Engineer: The target is a Nitrosopumilus output domain-containing protein from Nitrososphaerota, possibly just one domain of it: MDIDDVQIKKALVAFSIEKALLEMGEPVFQKVTEILKNDYNCYVPDCYDHPEYLKRVLADLYGNAHTAIISSIKESLREFSHQTPVQKFLVALE

The starting binder is a nanobody: QVQLQESGGGLVQAGGSLRLSCAASGSSSGFSLMGWYRQAPGKQREFVAISGIRYPYYAGSVKGRFTISRDNAKNTVYLQMNSLEPEDTAVYYCNVFQETRRYWGQGTQVTVSA

Folding the sequences together gives this model.
């Protein structure tokens, strides 16, 4: 299934991030979103254009355990990973 | 099987408000994205708003006037439309995703008179 609408692609990426963080728990979601806002003026939807901010925050907070969060994001986006903007996001995040 | 039931459309004067609802059913895993598109006569269907778990997204033309929200216990998405303009006249379509599969409602007419 190809998604032509840029807004839907951003929303799917944001959904994958939200889902992955909330699976770890509400405290994880709140902490990550707080740091993104405070340190990068970045909200979860903005990570579509700035995957490096998300990667930095996750790695700083969770070290090697951050790879589990990234794996969850990748799995949520598996059906869209062939679309160039989503592929670029996933590559930058890994 | 996914079923969508839209409601809340109608005729309103410019400057008025309407609230659209779309109840979705038929998914044990729930819905990833829920939102709205619209299509005015003679135009292509265009994005209005969509919501993930926590974060909404809006078309530039509706930012500040429209608010999307979800009630996940009811699998229902709402569109609160304020400060309506005649240019908002369109059929509004509920759009939901079950995982990556896209579903459309039948549409509900919104008509904004001058």
């Amino acid at each position: 299934m190809d998604i032509d609408d840029v807004q839907i692609k951003k929303a799917l990426v944001a959904f994958s991030i939200e889902k992955a963080l909330l699976e770890m728990g509400e405290p994880v979601f709140q902490k990550v979103t707080e740091i993104l806002k405070n340190d990068y003026n970045c909200y979860v939807p903005d990570c579509y254009d700035h995957p490096e901010y998300l990667k930095r925050v996750l790695a700083d907070l969770y070290g090697n355990a951050h790879t589990a969060i990234i794996s969850s994001i990748k799995e949520s986006l598996r059906e869209f990973s062939h679309q160039t903007p989503v592929q670029k996001f996933l590559v930058a995040l890994e | 099987q996914v079923q969508l039931q839209e409601s809340g459309g109608g005729l309103v004067q410019a400057g008025g408000s309407l609230r659209l609802s779309c109840a979705a059913s038929g998914s044990s895993s729930g819905f990833s994205l829920m939102g709205w598109y619209r299509q005015a006569p003679g135009k292509q269907r265009e994005f209005v708003a969509i919501s993930g778990i926590r974060y909404p997204y809006y078309a530039g033309s509706v930012k500040g006037r429209f608010t999307i929200s979800r009630d996940n216990a009811k699998n229902t998405v709402y569109l609160q439309m304020n400060s309506l303009e005649p240019e908002d006249t369109a059929v509004y379509y509920c759009n939901v995703f079950q995982e990556t599969r896209r579903y459309w409602g039948q549409g509900t007419q919104v008509t904004v008179s001058a």

Where do they meet?

Analyst: On a mostly helical face of the target. Numbering runs sequentially along each chain, with no antibody scheme. In the binder's CDR2 loop, I53, R54 and Y55 make backbone hydrogen bonds to target E18, while their side chains cover target F15, L22, F29, V44 and P45. CDR1 lies against target A11, L12 and F15, the framework meets target Q7 and I8, and CDR3 reaches a target loop at E79 and F80. The structures and the effects of mutations all come from computed predictions, not measurements.

Engineer: Is the combination G30S, Y57F and T100V likely to harm binding?

Analyst: No, it is predicted to help, and this mutant becomes the best design so far. Without its hydroxyl, the CDR2 ring at 57 keeps target A11 and P45 and adds K10 and A14, which suggests that this patch suits a nonpolar ring. In CDR3, V100 keeps target E79 but loses F80, while binder position 30 has no stable contact either way. The gain can't be assigned to any one mutation.

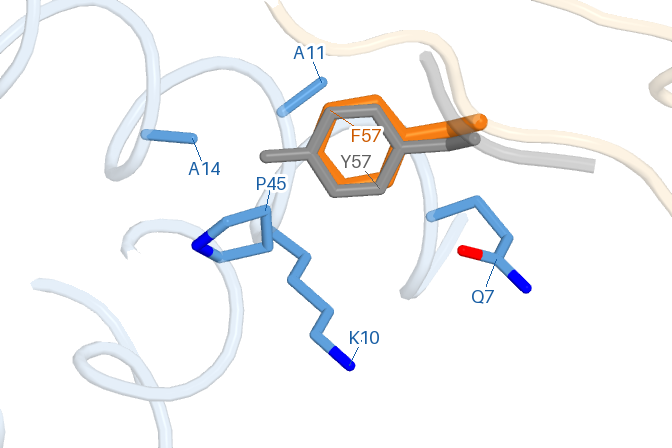
Y57F is shown with the old side chain in gray, the new one in orange, and target Q7, K10, A11, A14 and P45 in blue. Throughout, dashed lines are the polar contacts of just the one model drawn; the text follows the consensus of the predictions, so the two can differ.

Engineer: Would ordering I50A, Y55H and F57L give me a better binder than I have now?

Analyst: No, a far worse one is predicted. Binder H55 keeps the tyrosine's partners and adds hydrogen bonding to target E18. However, A50 no longer reaches target I8, and L57 gives up target A14 and P45 while picking up Q7. The smaller side chains may leave nonpolar surface poorly covered.

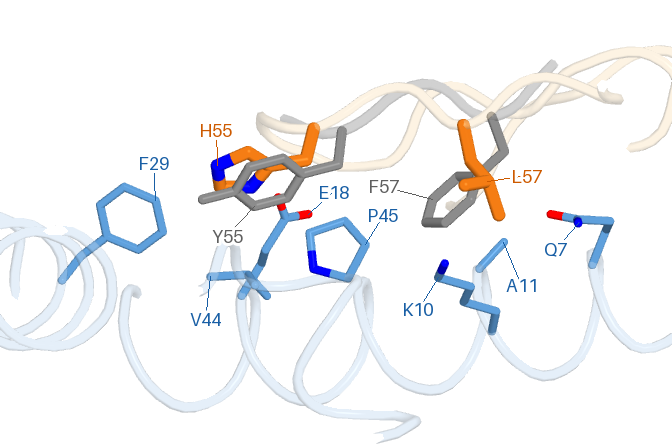
Y55H and F57L are shown with target Q7, K10, A11, E18, F29, V44 and P45.

Engineer: Is binding lost with S32G, R54S and Y55L?

Analyst: Yes, predicted binding declines. Binder S54 gains hydrogen bonding to target E18, but the arginine's salt bridge to target E26 and its contact with L22 and F29 disappear. L55 loses target F29 and the backbone bond to E18, and G32 only grazes target F15. The new polar contact probably can't repay those losses.

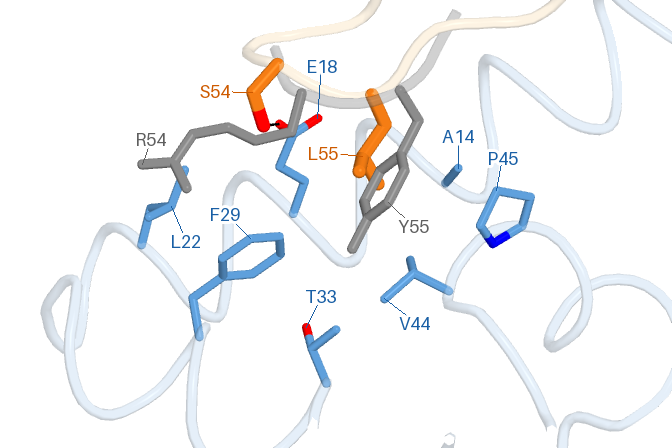
Y55L and R54S appear beside target E18, L22, F29, V44 and P45.

Engineer: Should I expect G52D, I53K and Y58V to boost binding?

Analyst: No, expect a steep decline. The mutant has no reliable modelled placement, so its contacts can't be read. Beforehand, binder G52 sits close to target E18, I53 rests on target F15, E18, K19 and L22, and Y58 brushes target Q7. An acid beside a glutamate could be costly, as could a charge on a largely hydrophobic patch.

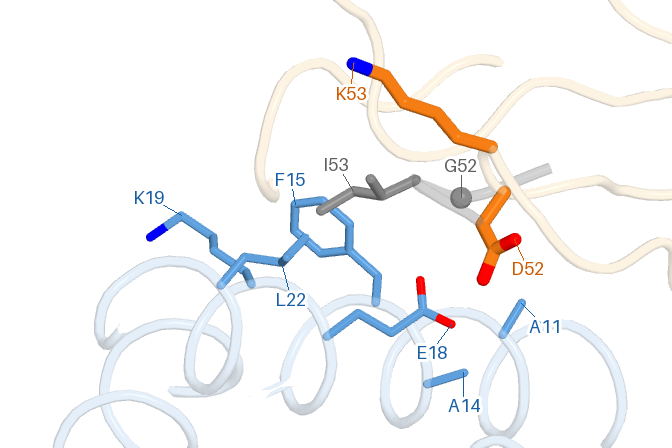
I53K and G52D are drawn with target F15, E18, K19 and L22.

Engineer: True or false: I53D, Y55F and F97M together strengthen binding.

Analyst: False; computed binding gets much weaker. Binder D53 loses the isoleucine's packing and puts a negative charge near target E18, so repulsion is a plausible cause. F55 keeps the ring contacts but loses the backbone bond to that glutamate, and M97 in CDR3 trades target I3 for L12. Framework residues Y37 and F47 also come away from target I8.

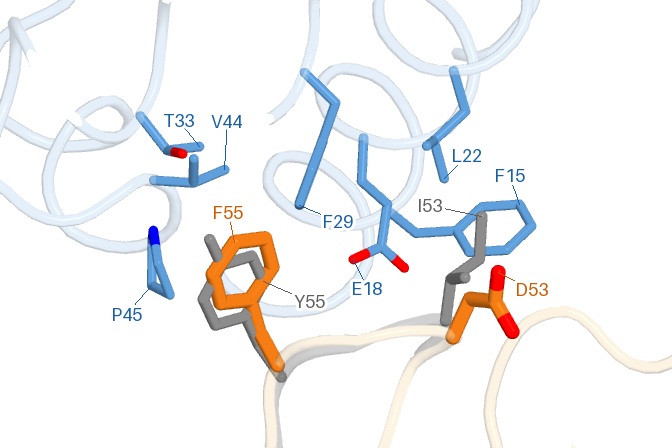
Y55F and I53D are shown among target F15, E18, L22, F29, V44 and P45.

Engineer: Is Y55R alone likely to be harmful?

Analyst: Yes, it is predicted to be very harmful, and the binder no longer finds a convincing position. The tyrosine lies against target E18, F29, V44 and P45. Arginine might seem a natural partner for the glutamate, but the other neighbours are nonpolar and probably accommodate a flexible, charged side chain badly.

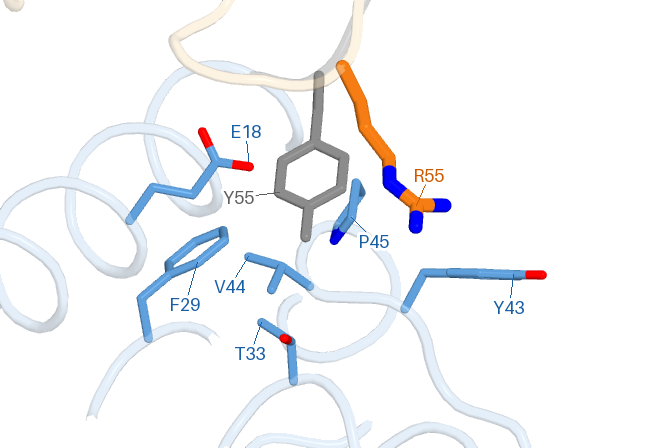
Y55R is shown with target E18, F29, V44 and P45.

Engineer: Would ordering I53Y get me a better binder?

Analyst: No, an equivalent one is predicted, so I53 stays. The tyrosine keeps target F15, E18 and K19, along with the backbone bond, but loses L22. Nearby, binder R54 gains packing against target E18 as Y55 loses its backbone bond there. Position 53 seems to have room for a larger, mostly hydrophobic side chain.

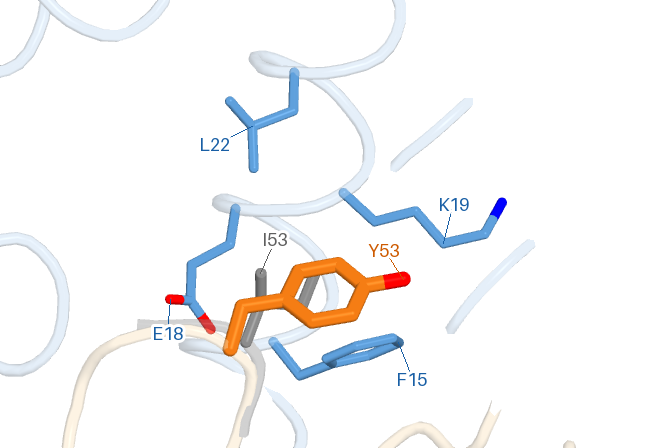
I53Y appears beside target F15, E18, K19 and L22.

Engineer: Do I lose binding with Y55R, F57T and R102L?

Analyst: Yes, predicted binding falls sharply, with no trustworthy bound arrangement. The mutant removes the CDR2 rings that lie on target P45, as well as a CDR3 arginine that only skims the target. Y55R is very damaging by itself, so this says little about the other two mutations.

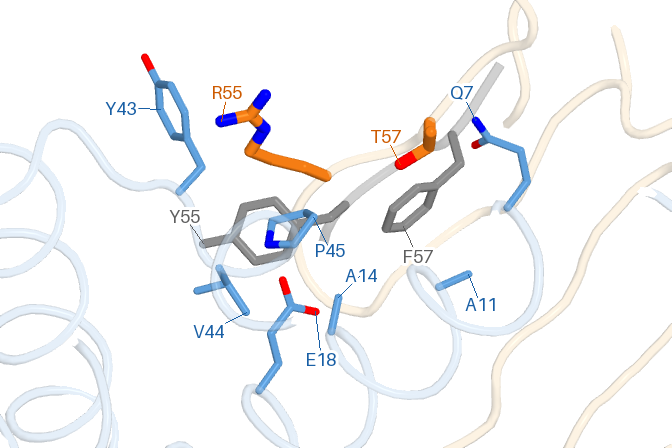
Y55R and F57T are drawn with target A11, A14, E18, V44 and P45.

Engineer: Should I expect a boost from R102Q?

Analyst: Yes, a boost is predicted, making this the best design so far. The arginine brushes target M1, D2 and I8, whereas the glutamine has no lasting contact. In CDR1, F31 now meets target K19 and E23, and L33 takes over target F15 from S32. Meanwhile binder Y55 loses target F29 and its backbone bond to E18. The benefit may be indirect, since the contacts at 102 don't explain it.

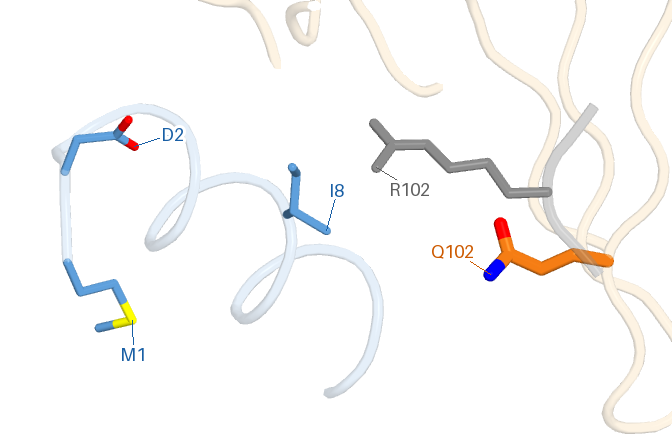
R102Q is shown with target M1, D2 and I8.

Engineer: True or false: Y55Q strengthens binding to the target.

Analyst: False; modelled binding is far weaker. Binder Q55 forms hydrogen bonds with target E18 and the backbone of V44, but stops packing against E18 and P45. The binder shifts, taking F31 off target K19 and E23 and F47 off target I8. Hydrogen bonds apparently don't substitute for the tyrosine's fit.

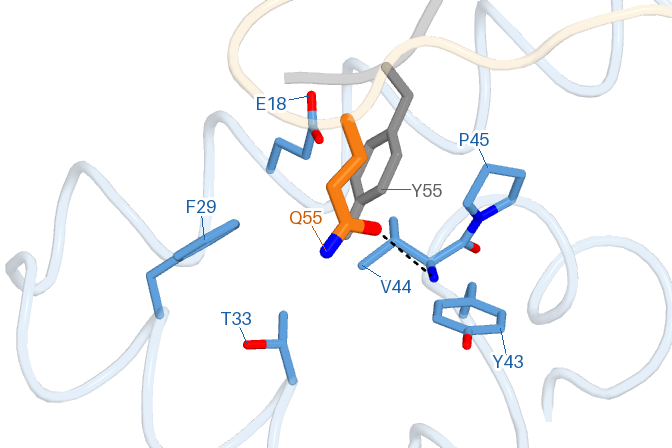
Y55Q appears among target E18, F29, V44 and P45.

Engineer: Are S28D, R54Y and F97Y likely to hurt binding?

Analyst: No, they are predicted to be beneficial, and all three join the best design so far. Binder Y54 keeps the backbone bond to target E18 and still covers L22 and F29, with a hydrogen bond replacing the salt bridge to E26. Y97 retains target L12, F15 and F80 and adds a hydrogen bond to the backbone of S76. D28 makes no stable contact. Each tyrosine offers a ring for nonpolar surface and a hydroxyl for its polar edge, which may explain the gain, though neither is isolated.

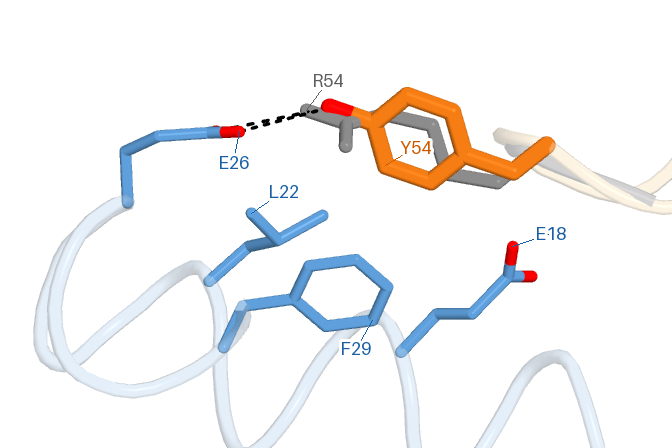
R54Y is shown beside target E18, L22, E26 and F29.

Engineer: Would a mutant with S32D, Y55P and F57L be a better binder to order?

Analyst: No, it is predicted to be worse. Binder D32 gains contact with target F15, but P55 leaves target E18 and V44 to sit on Y43 and P45, and L57 loses target Q7 and A14. The binder moves, and its F31 loses target K19, L22 and E23. Proline's restricted backbone may be reshaping CDR2.

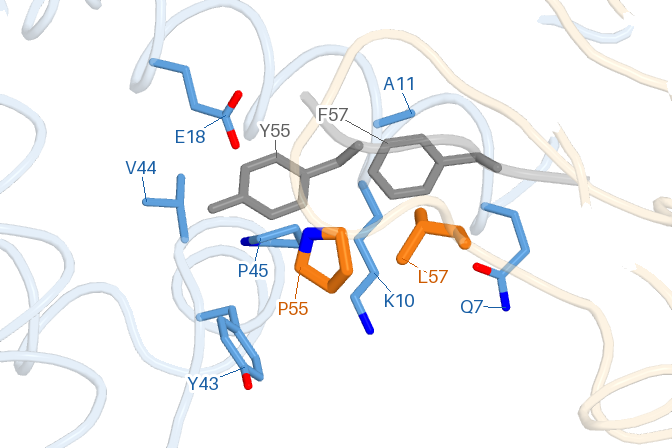
F57L and Y55P are drawn with target Q7, K10, A11, E18, Y43, V44 and P45.

Engineer: Is binding lost with A59L?

Analyst: Yes, computed binding drops a long way. This CDR2 alanine just reaches target D4, and the leucine holds no contact. Binder S32 and V100 gain target F15 and F80 respectively, while F31 loses target K19, L22 and E23. Extra bulk may disturb how the binder sits, but the local contacts don't account for so large an effect.

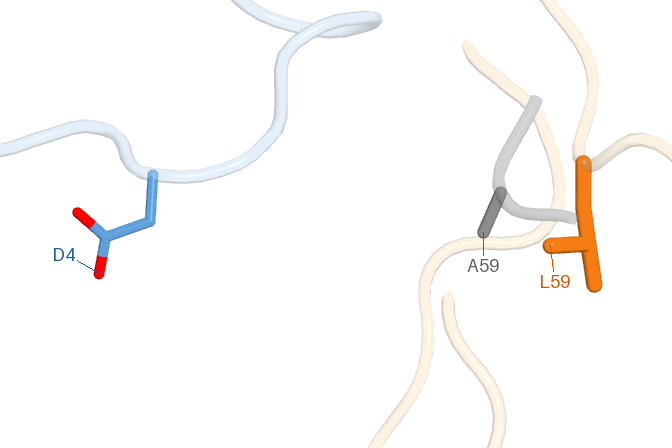
A59L is shown with target D4.

Engineer: Should I expect L33M, Y55N and Y58F to improve binding?

Analyst: No, expect a large decline. Binder M33 and F58 keep the same partners as before. N55 hydrogen bonds to target E18 but retains packing only against P45, and binder Y54 loses its bond to target E26. The resemblance to Y55Q makes the missing ring at 55 the main suspect.

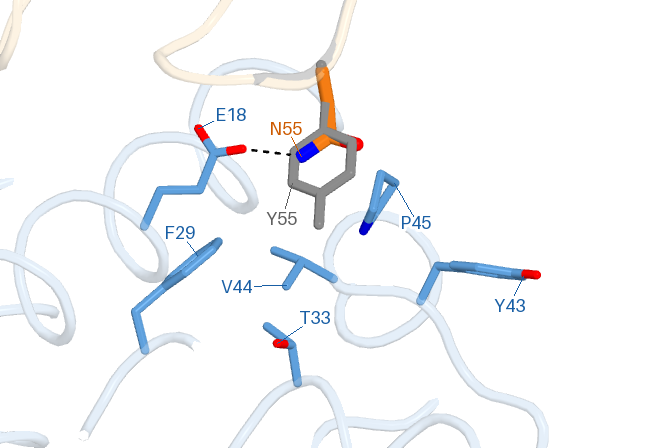
Y55N appears beside target E18, F29, V44 and P45.

Engineer: True or false: Y55W makes binding stronger.

Analyst: False; it is predicted to become much weaker. Tryptophan keeps target E18, V44 and P45 and even adds F29, but binder F31 loses target K19, L22 and E23. The bigger ring may fit locally at the expense of CDR1, so being aromatic doesn't seem to be enough.

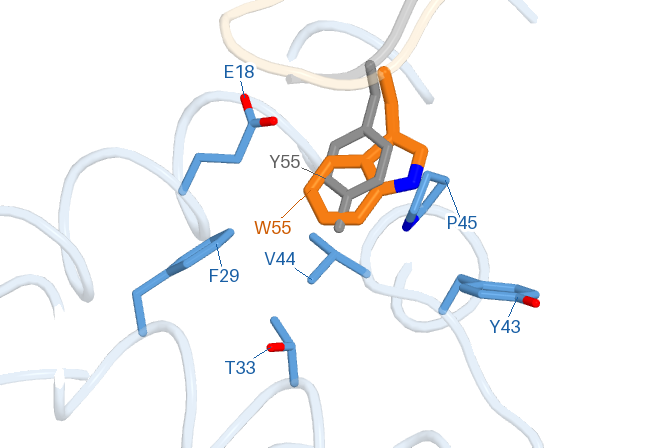
Y55W is drawn among target E18, F29, V44 and P45.

Engineer: Is the set Y55K, F57V and A59V likely to be harmful?

Analyst: Yes, severe harm is predicted, and no dependable complex emerges. Lysine at 55 probably meets the same difficulty as arginine. Valine also replaces the ring at 57 that spans target Q7, K10, A11, A14 and P45, and adds bulk at 59, so the causes can't be separated.

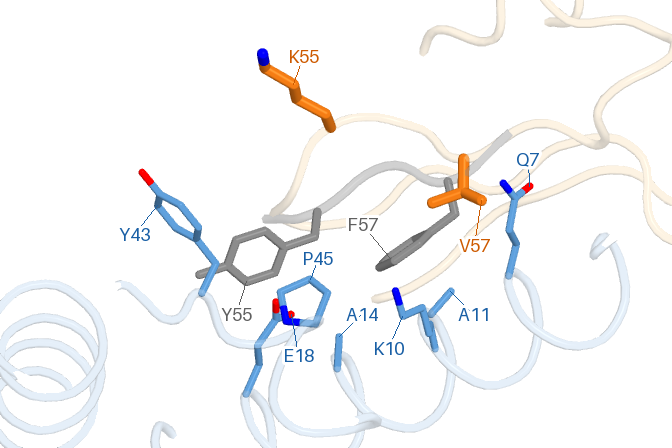
F57V and Y55K are shown with target Q7, K10, A11, A14, E18 and P45.

Engineer: Would ordering S32Q, Y54R and Y97W improve on my current binder?

Analyst: No, expect a much worse binder. R54 restores the salt bridge to target E26 but loses packing against E18 and L22. W97 gains target I8 while giving up F15 and the bond to S76. Q32 settles on target F15, and binder F31 again loses target K19, L22 and E23. This is consistent with the tyrosines being useful, without showing which matters more.

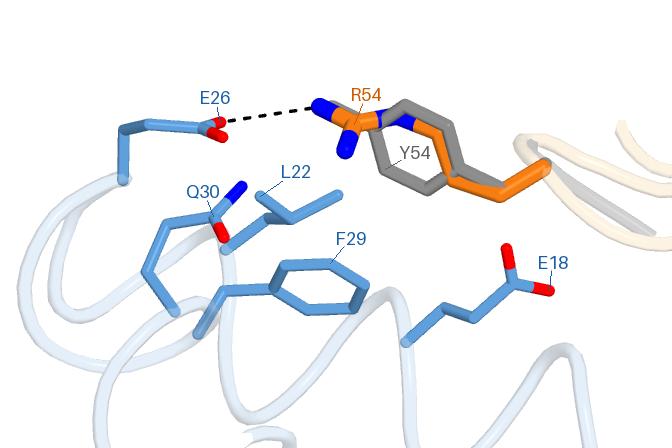
Y54R appears with target E18, L22, E26, F29 and Q30.

Engineer: Does binding suffer with F31N, I53V and Y97H?

Analyst: Yes, it declines in the prediction. Binder N31 only grazes target F15 and K19, V53 keeps its backbone bond but packs against target L22 alone, and H97 scarcely reaches target F80. All three original side chains lie on target F15, so reduced hydrophobic coverage is a likely shared cause.

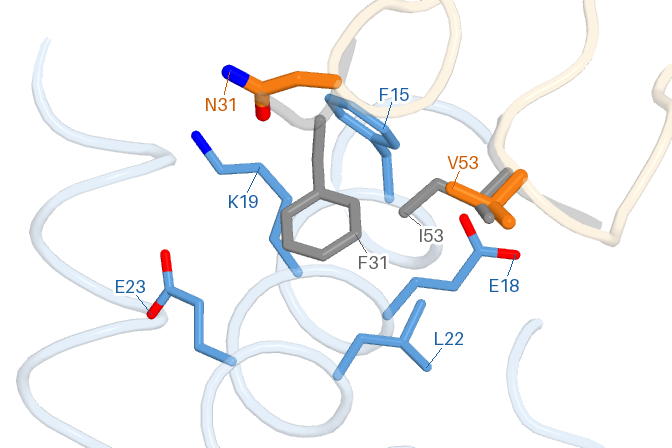
I53V and F31N are drawn beside target F15, E18, K19, L22 and E23.

Engineer: Should I expect Y58S to boost binding?

Analyst: No, expect a sharp decline. The tyrosine hardly touches target Q7, and the serine actually gains a backbone hydrogen bond there. Yet contacts elsewhere change as they do with A59L, including binder F31 leaving target K19, L22 and E23. Y58 may support the shape of CDR2, although its target contacts can't establish that.

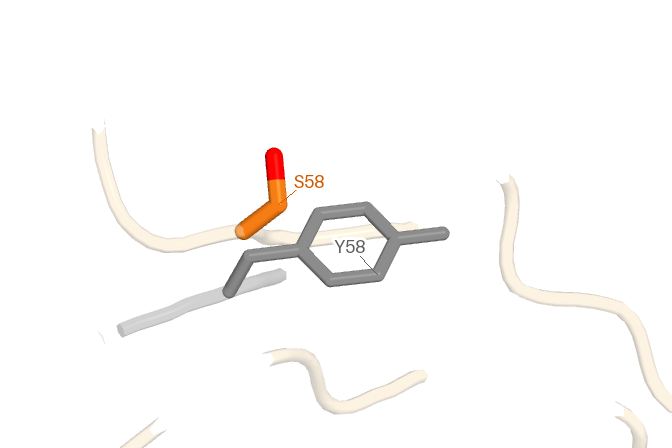
Y58S is shown with no target residue near enough to be drawn.

Engineer: Which design comes out best overall?

Analyst: The one carrying S28D, G30S, R54Y, Y57F, F97Y, T100V and R102Q. It is predicted to bind far better than the start, with a confidently modelled interface: QVQLQESGGGLVQAGGSLRLSCAASGSDSSFSLMGWYRQAPGKQREFVAISGIYYPFYAGSVKGRFTISRDNAKNTVYLQMNSLEPEDTAVYYCNVYQEVRQYWGQGTQVTVSA

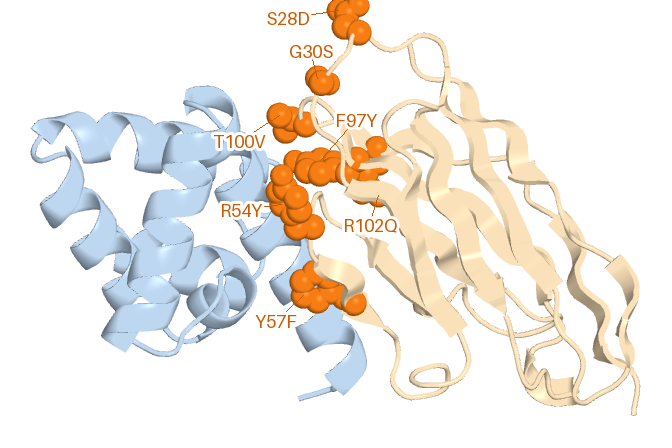
The final complex is shown with the target in pale blue, the binder in pale orange, and side chains that differ from the start as orange spheres.

Engineer: So what does this target want from a binder?

Analyst: The predictions favor hydrophobic coverage of its helices, with hydrogen bonds from the CDR2 backbone at 53 and 54 to target E18. Binder position 53 takes isoleucine or tyrosine against target F15. Position 55 favors tyrosine against target E18, V44 and P45, where arginine, glutamine and tryptophan each do far worse alone.

The favored design also has phenylalanine at 57 over target A11, A14 and P45, and tyrosines at 54 and 97 that combine packing with hydrogen bonds to target E26 and S76, though the evidence for these comes from combined mutations. Binder F31 and L33 flank target F15, F47 and I50 cover target I8, the backbone of G60 bonds to target D4, and V100 meets target R78 and E79. At 102, glutamine is preferred to arginine despite making no stable contact.

The predictions argue against positive charge at 55 and, less directly, against charges at 52 and 53 or smaller side chains at 57. They also disfavor exchanging ring packing for extra hydrogen bonds. Binder Y58 and A59 are best kept even though they hardly touch the target. Finally, they favor keeping binder F31 against target K19, L22 and E23, a contact that many weaker mutants lose even when the mutation lies in another loop.